# Mutational analysis of a minibinder against a C_GCAxxG_C_C family protein

The target was a C_GCAxxG_C_C family protein from Erysipelotrichales.

Target sequence: MNREKQVMMLHKKGYNCAQAFLSCYQDVLDIDEKKLFKMVEGLGRGIAGLEEICCIPVLMAMLTSYLETSDGSLDHPQSKLKSYACGKCLAMDFKEQIGAIHCHRILEINQERKRDCSEVLRQGVAILDECLK

Starting binder sequence: GMEELMRAAEDFFEAFLESDASRAEFRRRVEKLLAKFEALYAQAEREGEGGLEFLQNPTFVRDLRALRIMARVLAN

Co-folded model of the target and the binder:
Amino acid sequence: MNREKQVMMLHKKGYNCAQAFLSCYQDVLDIDEKKLFKMVEGLGRGIAGLEEICCIPVLMAMLTSYLETSDGSLDHPQSKLKSYACGKCLAMDFKEQIGAIHCHRILEINQERKRDCSEVLRQGVAILDECLK
Amino acid sequence: GMEELMRAAEDFFEAFLESDASRAEFRRRVEKLLAKFEALYAQAEREGEGGLEFLQNPTFVRDLRALRIMARVLAN
């Protein structure tokens, strides 16, 4: 419910960005929480510290495809374009609001704006929660 | 009808993925298309048996959900 507050609290607790972001959506996922926590651990710091793609737009695309757009059809998958369109739309909005989509650029912009990645996480949650209402 | 709307949604998703057209242009297009989906959904709720066909079509429902998400994002 108050996921913006929860994501910041988890991040300060020691969760990396991917773990903090995904854990805030546990209540709408029917997947074991510990399995999710372990699965996304490697996405932190722009894929395992490479400081490339930020995990937040990746996870926004994963969550919207899982919850809303993917048909889940193993035999006749037909929902890719709508899942891509939603994911691109969210990633573009994230890029516009945050200033970048790659971790190394986000970190540079953080210094310029006196922002930290806890705040980036909060803004990512705000973007996704508005879409899921 | 429903088949025409689902085809239009697919065309829209493809155009959005392949284009650098303005956010305002895509916002206008998604709002127009979504309004047609919502009108058909509302009509289905009023009409009973015929409406169940639209409400039970998983592609239609997923297109509607995708358009709602995109409309909300592009409006901000």
């Amino acid at each position: 419910m108050n996921r913006e507050k929860q994501v910041m609290m988890l991040h300060k607790k020691g969760y990396n960005c991917a773990q903090a972001f995904l854990s805030c959506y546990q209540d709408v996922l029917d997947i074991d929480e510990k399995k999710l926590f372990k699965m996304v651990e490697g996405l932190g710091r722009g894929i395992a510290g490479l400081e490339e793609i930020c995990c937040i737009p990746v996870l926004m695309a994963m969550l919207t495809s899982y919850l809303e757009t993917s048909d889940g059809s193993l035999d006749h998958p037909q929902s890719k374009l709508k899942s891509y369109a939603c994911g691109k739309c969210l990633a573009m909005d994230f890029k516009e609001q945050i200033g970048a989509i790659h971790c190394h650029r986000i970190l540079e912009i953080n210094q310029e704006r006196k922002r930290d990645c806890s705040e980036v996480l909060r803004q990512g949650v705000a973007i996704l929660d508005e879409c899921l209402k | 009808g429903m088949e025409e709307l689902m085809r239009a949604a697919e065309d829209f998703f493809e155009a959005f993925l392949e284009s650098d057209a303005s956010r305002a242009e895509f916002r206008r297009r998604v709002e127009k298309l979504l309004a047609k989906f919502e009108a058909l959904y509302a009509q289905a709720e009023r009409e009973g048996e015929g409406g169940l066909e639209f409400l039970q079509n998983p592609t239609f429902v997923r297109d509607l959900r995708a358009l709602r998400i995109m409309a909300r994002v592009l409006a901000n």

All structures and effects described here were predicted computationally and have not been verified by measurement.

(1) The first variant carried F13Q in helix 1 of the binder, where F13 rested against target residues L81, K82 and A85. Its predicted affinity was far lower than that of the starting design, which served as the initial baseline. The variant could not be placed on the target with confidence, so no contacts could be assigned to Q13. A flexible, polar amide was probably a poor substitute for a ring covering this largely nonpolar patch.

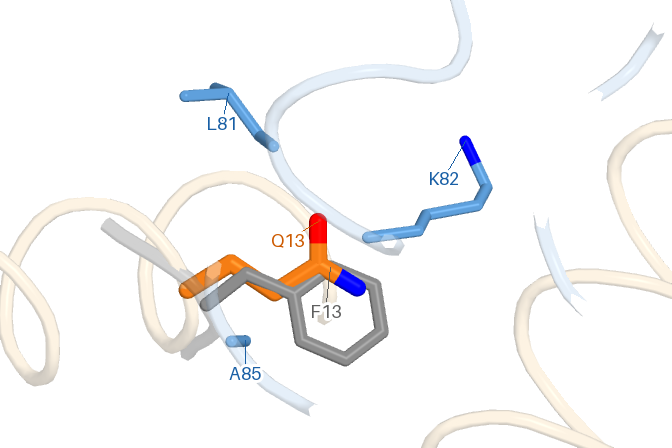
F13Q beside target L81, K82 and A85, with the old side chain in gray, the new one in orange and target residues in blue. The close-ups each come from a single predicted structure, whose polar contacts are dashed; the text goes by what most predictions agree on, which may be fewer bonds.

(2) I69T altered a helix 4 residue that lay against target E68, C86 and C131. In predicted binding, the variant underperformed the baseline. T69 still touched both cysteines but no longer reached target E68, and the salt bridge from binder R65 to that glutamate also disappeared. Threonine is branched like isoleucine but smaller and more polar, and it may have filled the site less completely.

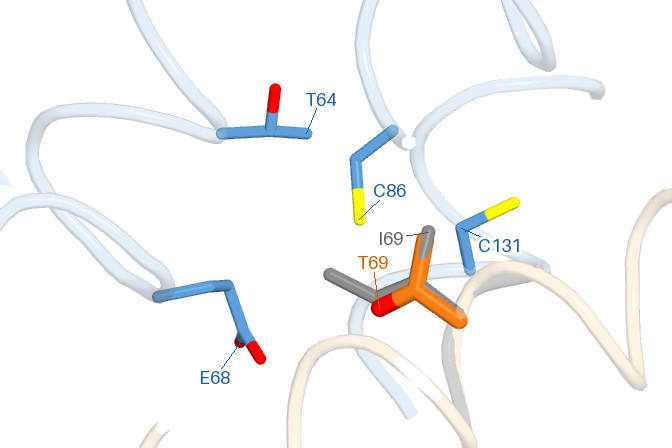
I69T with target T64, E68, C86 and C131.

(3) F13L was combined with T59E, replacing the ring on target L81, K82 and A85 along with a helix 4 threonine that had no persistent target contact. Swapping in the pair was predicted to leave a much weaker binder. L13 retained target L81 and K82 but lost A85, while E59 formed a salt bridge with target K82 and sat near the like charge of target D71. Binder E14 gained contact with target L81, and binder M70 lost target C86. Reduced packing, charge repulsion or both could have been responsible.

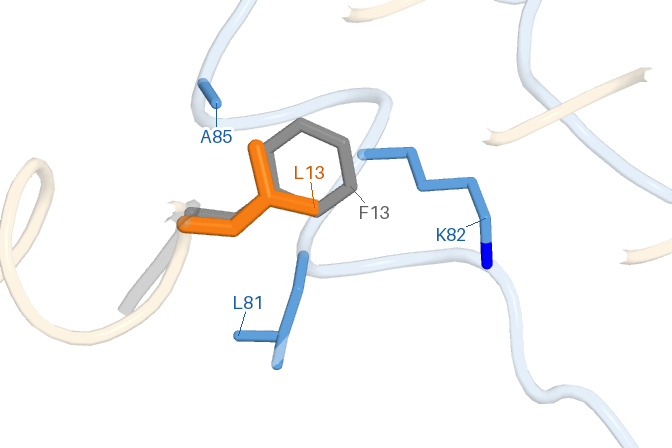
F13L with target L81, K82 and A85.

(4) F16I changed a helix 1 residue that covered target A85, K88 and C89 and made a backbone hydrogen bond to K88. The computed affinity fell far below that of the baseline. I16 preserved the hydrogen bond but packed only against target A85, which neighbouring binder L17 ceased to touch. Hydrophobicity alone appeared insufficient here, as the short, branched side chain lacked the reach of the ring.

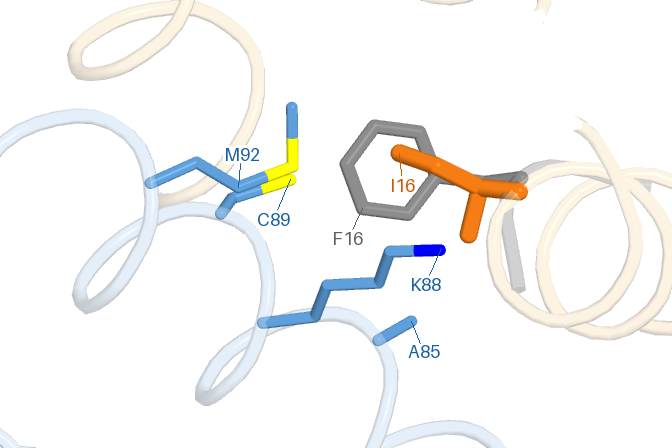
F16I with target A85, K88, C89 and M92.

(5) F16Y added a hydroxyl to the same ring over target A85, K88 and C89. The variant outperformed the baseline in modelled binding, and the mutation was carried forward. Y16 kept the packing partners of phenylalanine and the backbone hydrogen bond to target K88. This supported the value of a ring at this position, although no new contact explained the advantage of tyrosine.

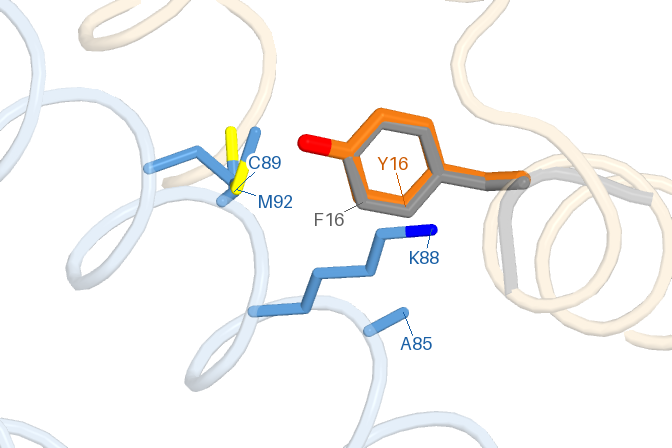
F16Y with target A85, K88, C89 and M92.

(6) R62T shortened a helix 4 residue that contacted target T69, D71 and K82 and hydrogen-bonded to the backbone of target S70. The substitution was predicted to give a stronger binder and joined F16Y in the baseline. T62 stayed against target T69 and D71 and hydrogen-bonded to K82 instead of S70. Binder T59 gained a backbone hydrogen bond to the same lysine, and binder I69 reached target T64. A small, neutral side chain plausibly accommodated the target lysine better than a long, positively charged one.

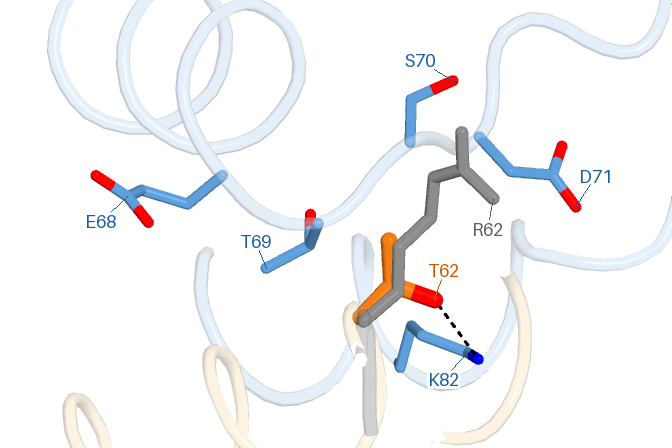
R62T with target E68, T69, S70, D71 and K82.

(7) R72K lay near the end of helix 4, where R72 touched target C131 and hydrogen-bonded to the backbones of target C131 and K133. Predicted affinity was about the same as that of the baseline, which kept R72. K72 retained the packing against target C131 and the bond to K133, but not the bond to C131. Either long, basic side chain seemed adequate beside the target's C terminus.

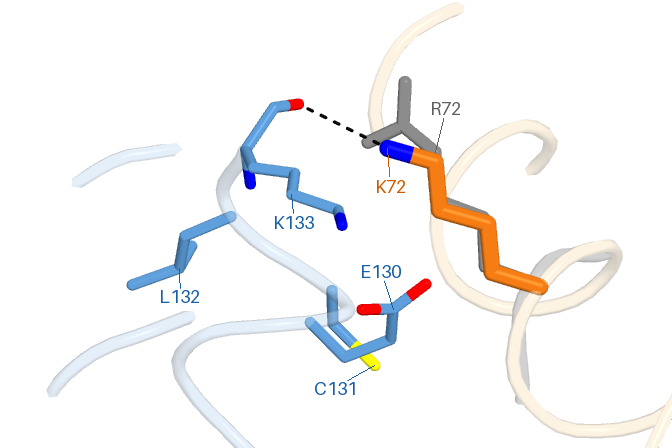
R72K with target E130, C131, L132 and K133.

(8) R23K and F54V were introduced together. R23, in helix 2, formed salt bridges with target D93 and E96 in the baseline, whereas F54, in helix 3, had no lasting contact with the target. The variant surpassed the baseline in predicted binding, and both mutations were retained. K23 paired with the same acidic residues, and in the adjacent binder loop S19 gained a backbone hydrogen bond to target K88 while A21 met target M92. The loop may have settled more closely on the target, but the gain could not be assigned to either mutation alone.

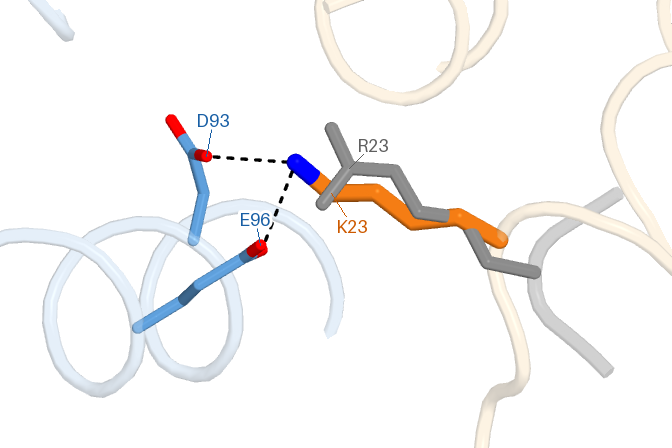
R23K with target D93 and E96.

(9) Y16W was paired with A66F. Y16 lay across target A85, K88 and C89, while A66, in helix 4, only grazed target T69, K82 and C86. Together the mutations were predicted to weaken binding severely. No reliable bound arrangement emerged. Enlarging both side chains may have crowded the interface, although the result did not show whether either would have been tolerated separately.

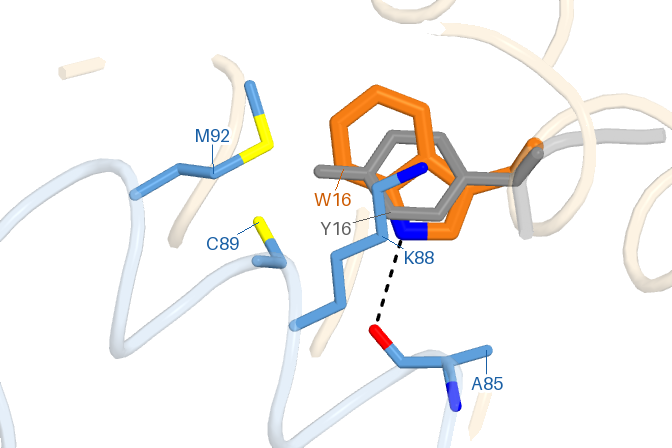
Y16W with target A85, K88, C89 and M92.

(10) T62R and D63Q changed adjacent residues of helix 4. T62 touched target T69 and D71 and hydrogen-bonded to target K82, with which binder D63 formed a salt bridge. The variant's modelled affinity was much lower than the baseline's. R62 resumed its earlier contacts, including the bond to the target S70 backbone, and Q63 merely rested against target K82. Binder E10, A21 and K23 lost their respective contacts with target L81, M92 and D93. The likely cost was that target K82 had exchanged its hydroxyl and carboxylate partners for a nearby positive charge.

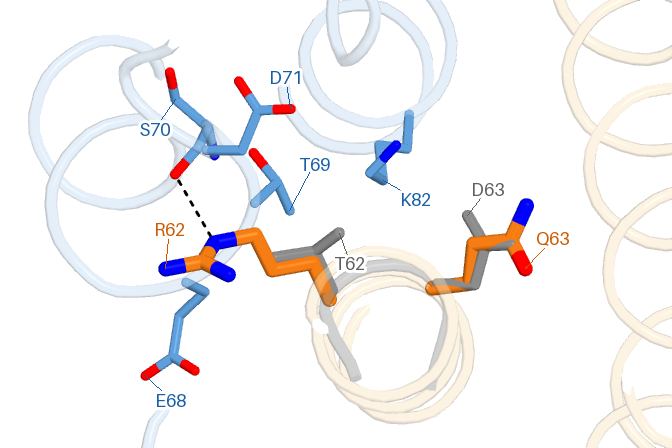
T62R and D63Q with target E68, T69, S70, D71 and K82.

(11) L17W enlarged a helix 1 residue that sat among target L81, Y84, A85 and K88 and made a backbone hydrogen bond to K88. Predicted binding fell short of the baseline. W17 kept that bond and the contacts with target L81 and Y84, but no longer packed against A85 or K88. The salt bridge between binder K23 and target D93 was also lost. The rigid indole was probably too large to sit as closely against the target helix as leucine did.

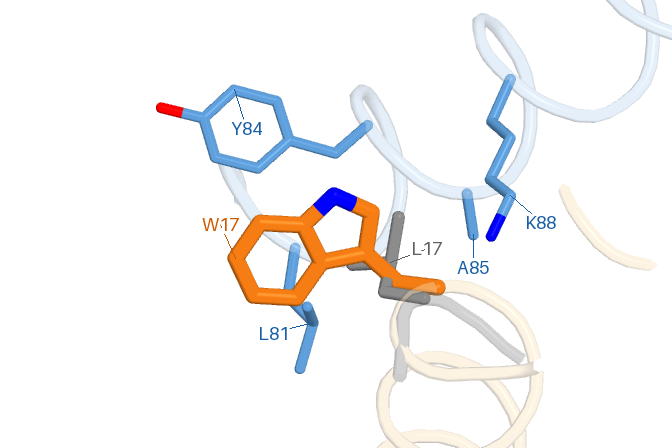
L17W with target L81, Y84, A85 and K88.

(12) D63F placed an aromatic ring at the helix 4 position that formed a salt bridge with target K82. This exchange was expected to leave a far weaker binder than the baseline. F63 and binder T62 both packed against the lysine, but the salt bridge and the backbone hydrogen bond from binder T59 were gone. Binder A21 and K23 also parted from target M92 and D93, respectively. A bulky nonpolar group presumably hemmed in the lysine without compensating its charge.

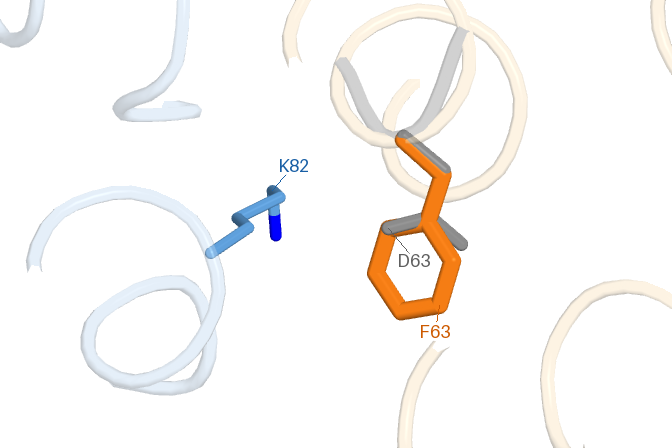
D63F with target K82.

(13) D63Q, now on its own, replaced the acidic partner of target K82 with a neutral amide. The computed affinity was lower than that of the baseline. Q63 and binder T62 lay against the lysine, and binder R72 gained packing against target K133. The salt bridge to target K82 was absent, as were the links from binder E10, K23 and T59 to target L81, D93 and K82, respectively. Polarity apparently could not replace charge, and the larger decline in variant 10 suggested that T62R had imposed a further cost there.

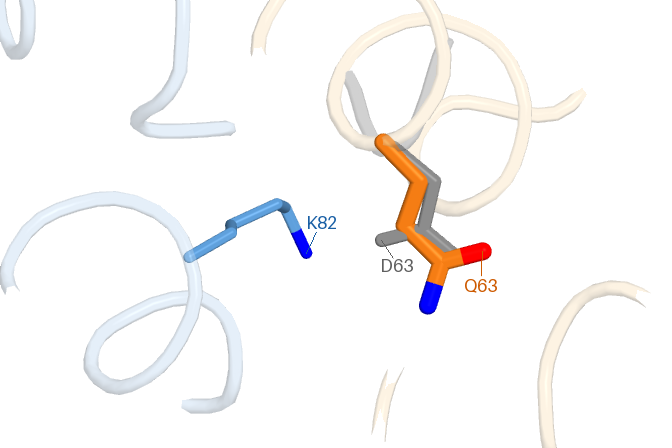
D63Q with target K82.

(14) R65M and I69H were combined in helix 4. R65 lay against target E68 and formed a salt bridge with it, while I69 contacted target T64, E68, C86 and C131. In the predictions, binding greatly underperformed the baseline. M65 touched target E68 without an ionic interaction, and H69 kept only target E68 and C131. Binder V73 gained target C131, but binder A21 and K23 lost target M92 and D93. The missing charge pair and a poorer fit of the polar imidazole were both plausible causes, and their effects were not separated.

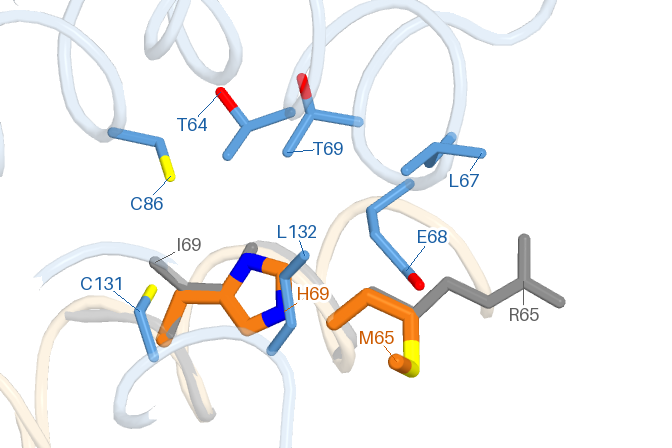
I69H and R65M with target T64, L67, E68, T69, C86, C131 and L132.

(15) V73Y changed a residue late in helix 4 that nestled against target C89, L90 and D93. Introducing tyrosine was predicted to make the binder weaker. Y73 kept target C89 and D93 and hydrogen-bonded to target E96, but lost L90. Binder T59 gained a hydrogen bond to target Q78, whereas binder L17 lost its backbone bond to target K88, and binder A21 and K23 lost target M92 and D93. The new hydrogen bonds seemingly did not offset the disturbance caused by the larger side chain.

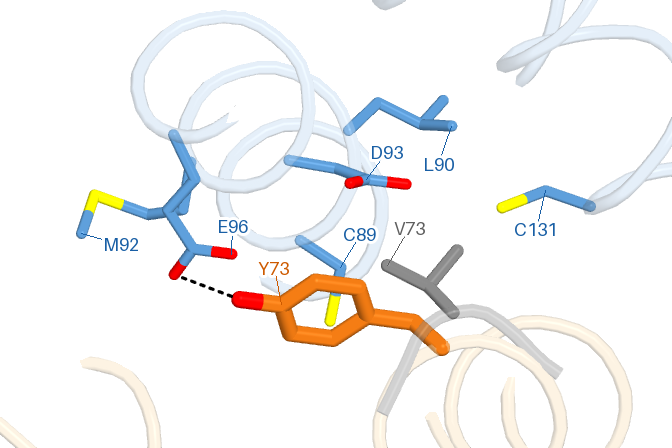
V73Y with target C89, L90, M92, D93, E96 and C131.

(16) L17I exchanged the helix 1 leucine lying on target L81, Y84, A85 and K88 for its isomer. Modelled affinity was essentially unchanged, and the baseline kept L17. I17 no longer packed against target K88 but preserved the backbone hydrogen bond to it, along with the remaining contacts. Taken with L17W, this suggested that moderate size and contact with target A85 mattered more than the exact branching of the side chain.

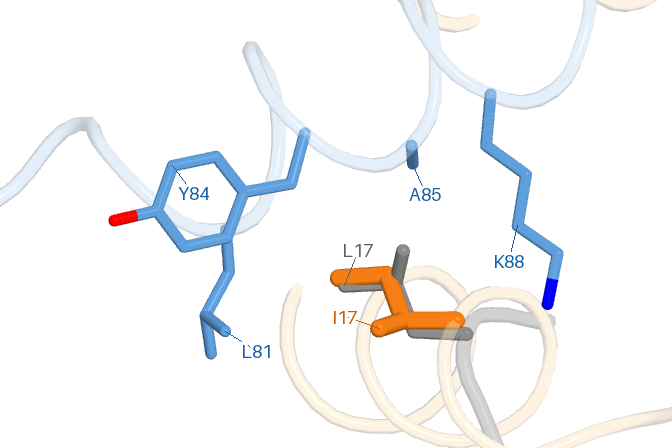
L17I with target L81, Y84, A85 and K88.

(17) D63A reduced the aspartate paired with target K82 to a methyl side chain. The variant trailed the baseline in predicted binding and was not retained. A63 touched the lysine without forming a salt bridge, and binder A21 and K23 again lost target M92 and D93. Because small, polar and aromatic replacements had all fared worse, the missing negative charge was the likeliest common cause, with bulk perhaps adding to the penalty for phenylalanine.

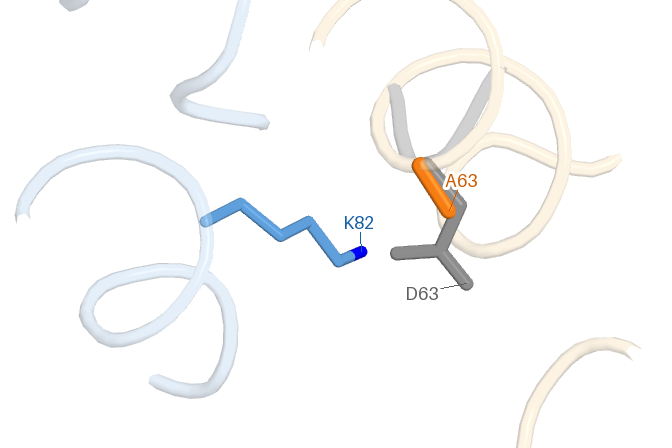
D63A with target K82.

The best design overall was variant 8, which carried F16Y, R23K, F54V and R62T. Its interface was modelled with confidence, and its predicted binding was far better than that of the starting design.

Final binder sequence: GMEELMRAAEDFFEAYLESDASKAEFRRRVEKLLAKFEALYAQAEREGEGGLEVLQNPTFVTDLRALRIMARVLAN

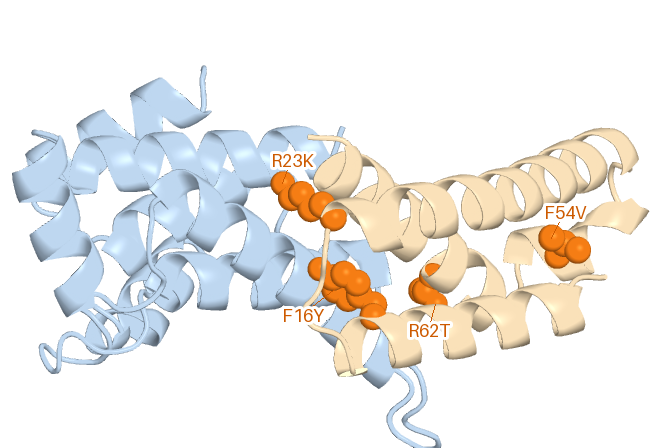
The final complex, with the target in pale blue, the binder in pale orange and the side chains changed by F16Y, R23K, F54V and R62T as orange spheres.

Overall, the predictions favored a binder that covered the target helix from L81 to L90 with closely fitting aromatic and aliphatic side chains. In binder helix 1, this meant phenylalanine at position 13, tyrosine ahead of phenylalanine at 16, and leucine or isoleucine at 17. In helix 4, isoleucine was preferred at 69 and valine at 73. Binder M70 and L74 also lay on this surface but were not varied.

Around that core, the predictions favored complementary polar groups, most clearly aspartate at binder position 63 and a small, neutral threonine at 62, both engaging target K82. Basic binder residues faced target D93 and E96 from position 23 and target E68 from position 65, although neither position was varied alone, and arginine or lysine served about equally at 72. The changes to avoid were removing the charge at 63, restoring arginine at 62, giving up the ring at 13 or 16, placing a small polar residue at 69, and introducing a large aromatic residue at 17 or 73. Enlarging positions 16 and 66 together was also strongly disfavored.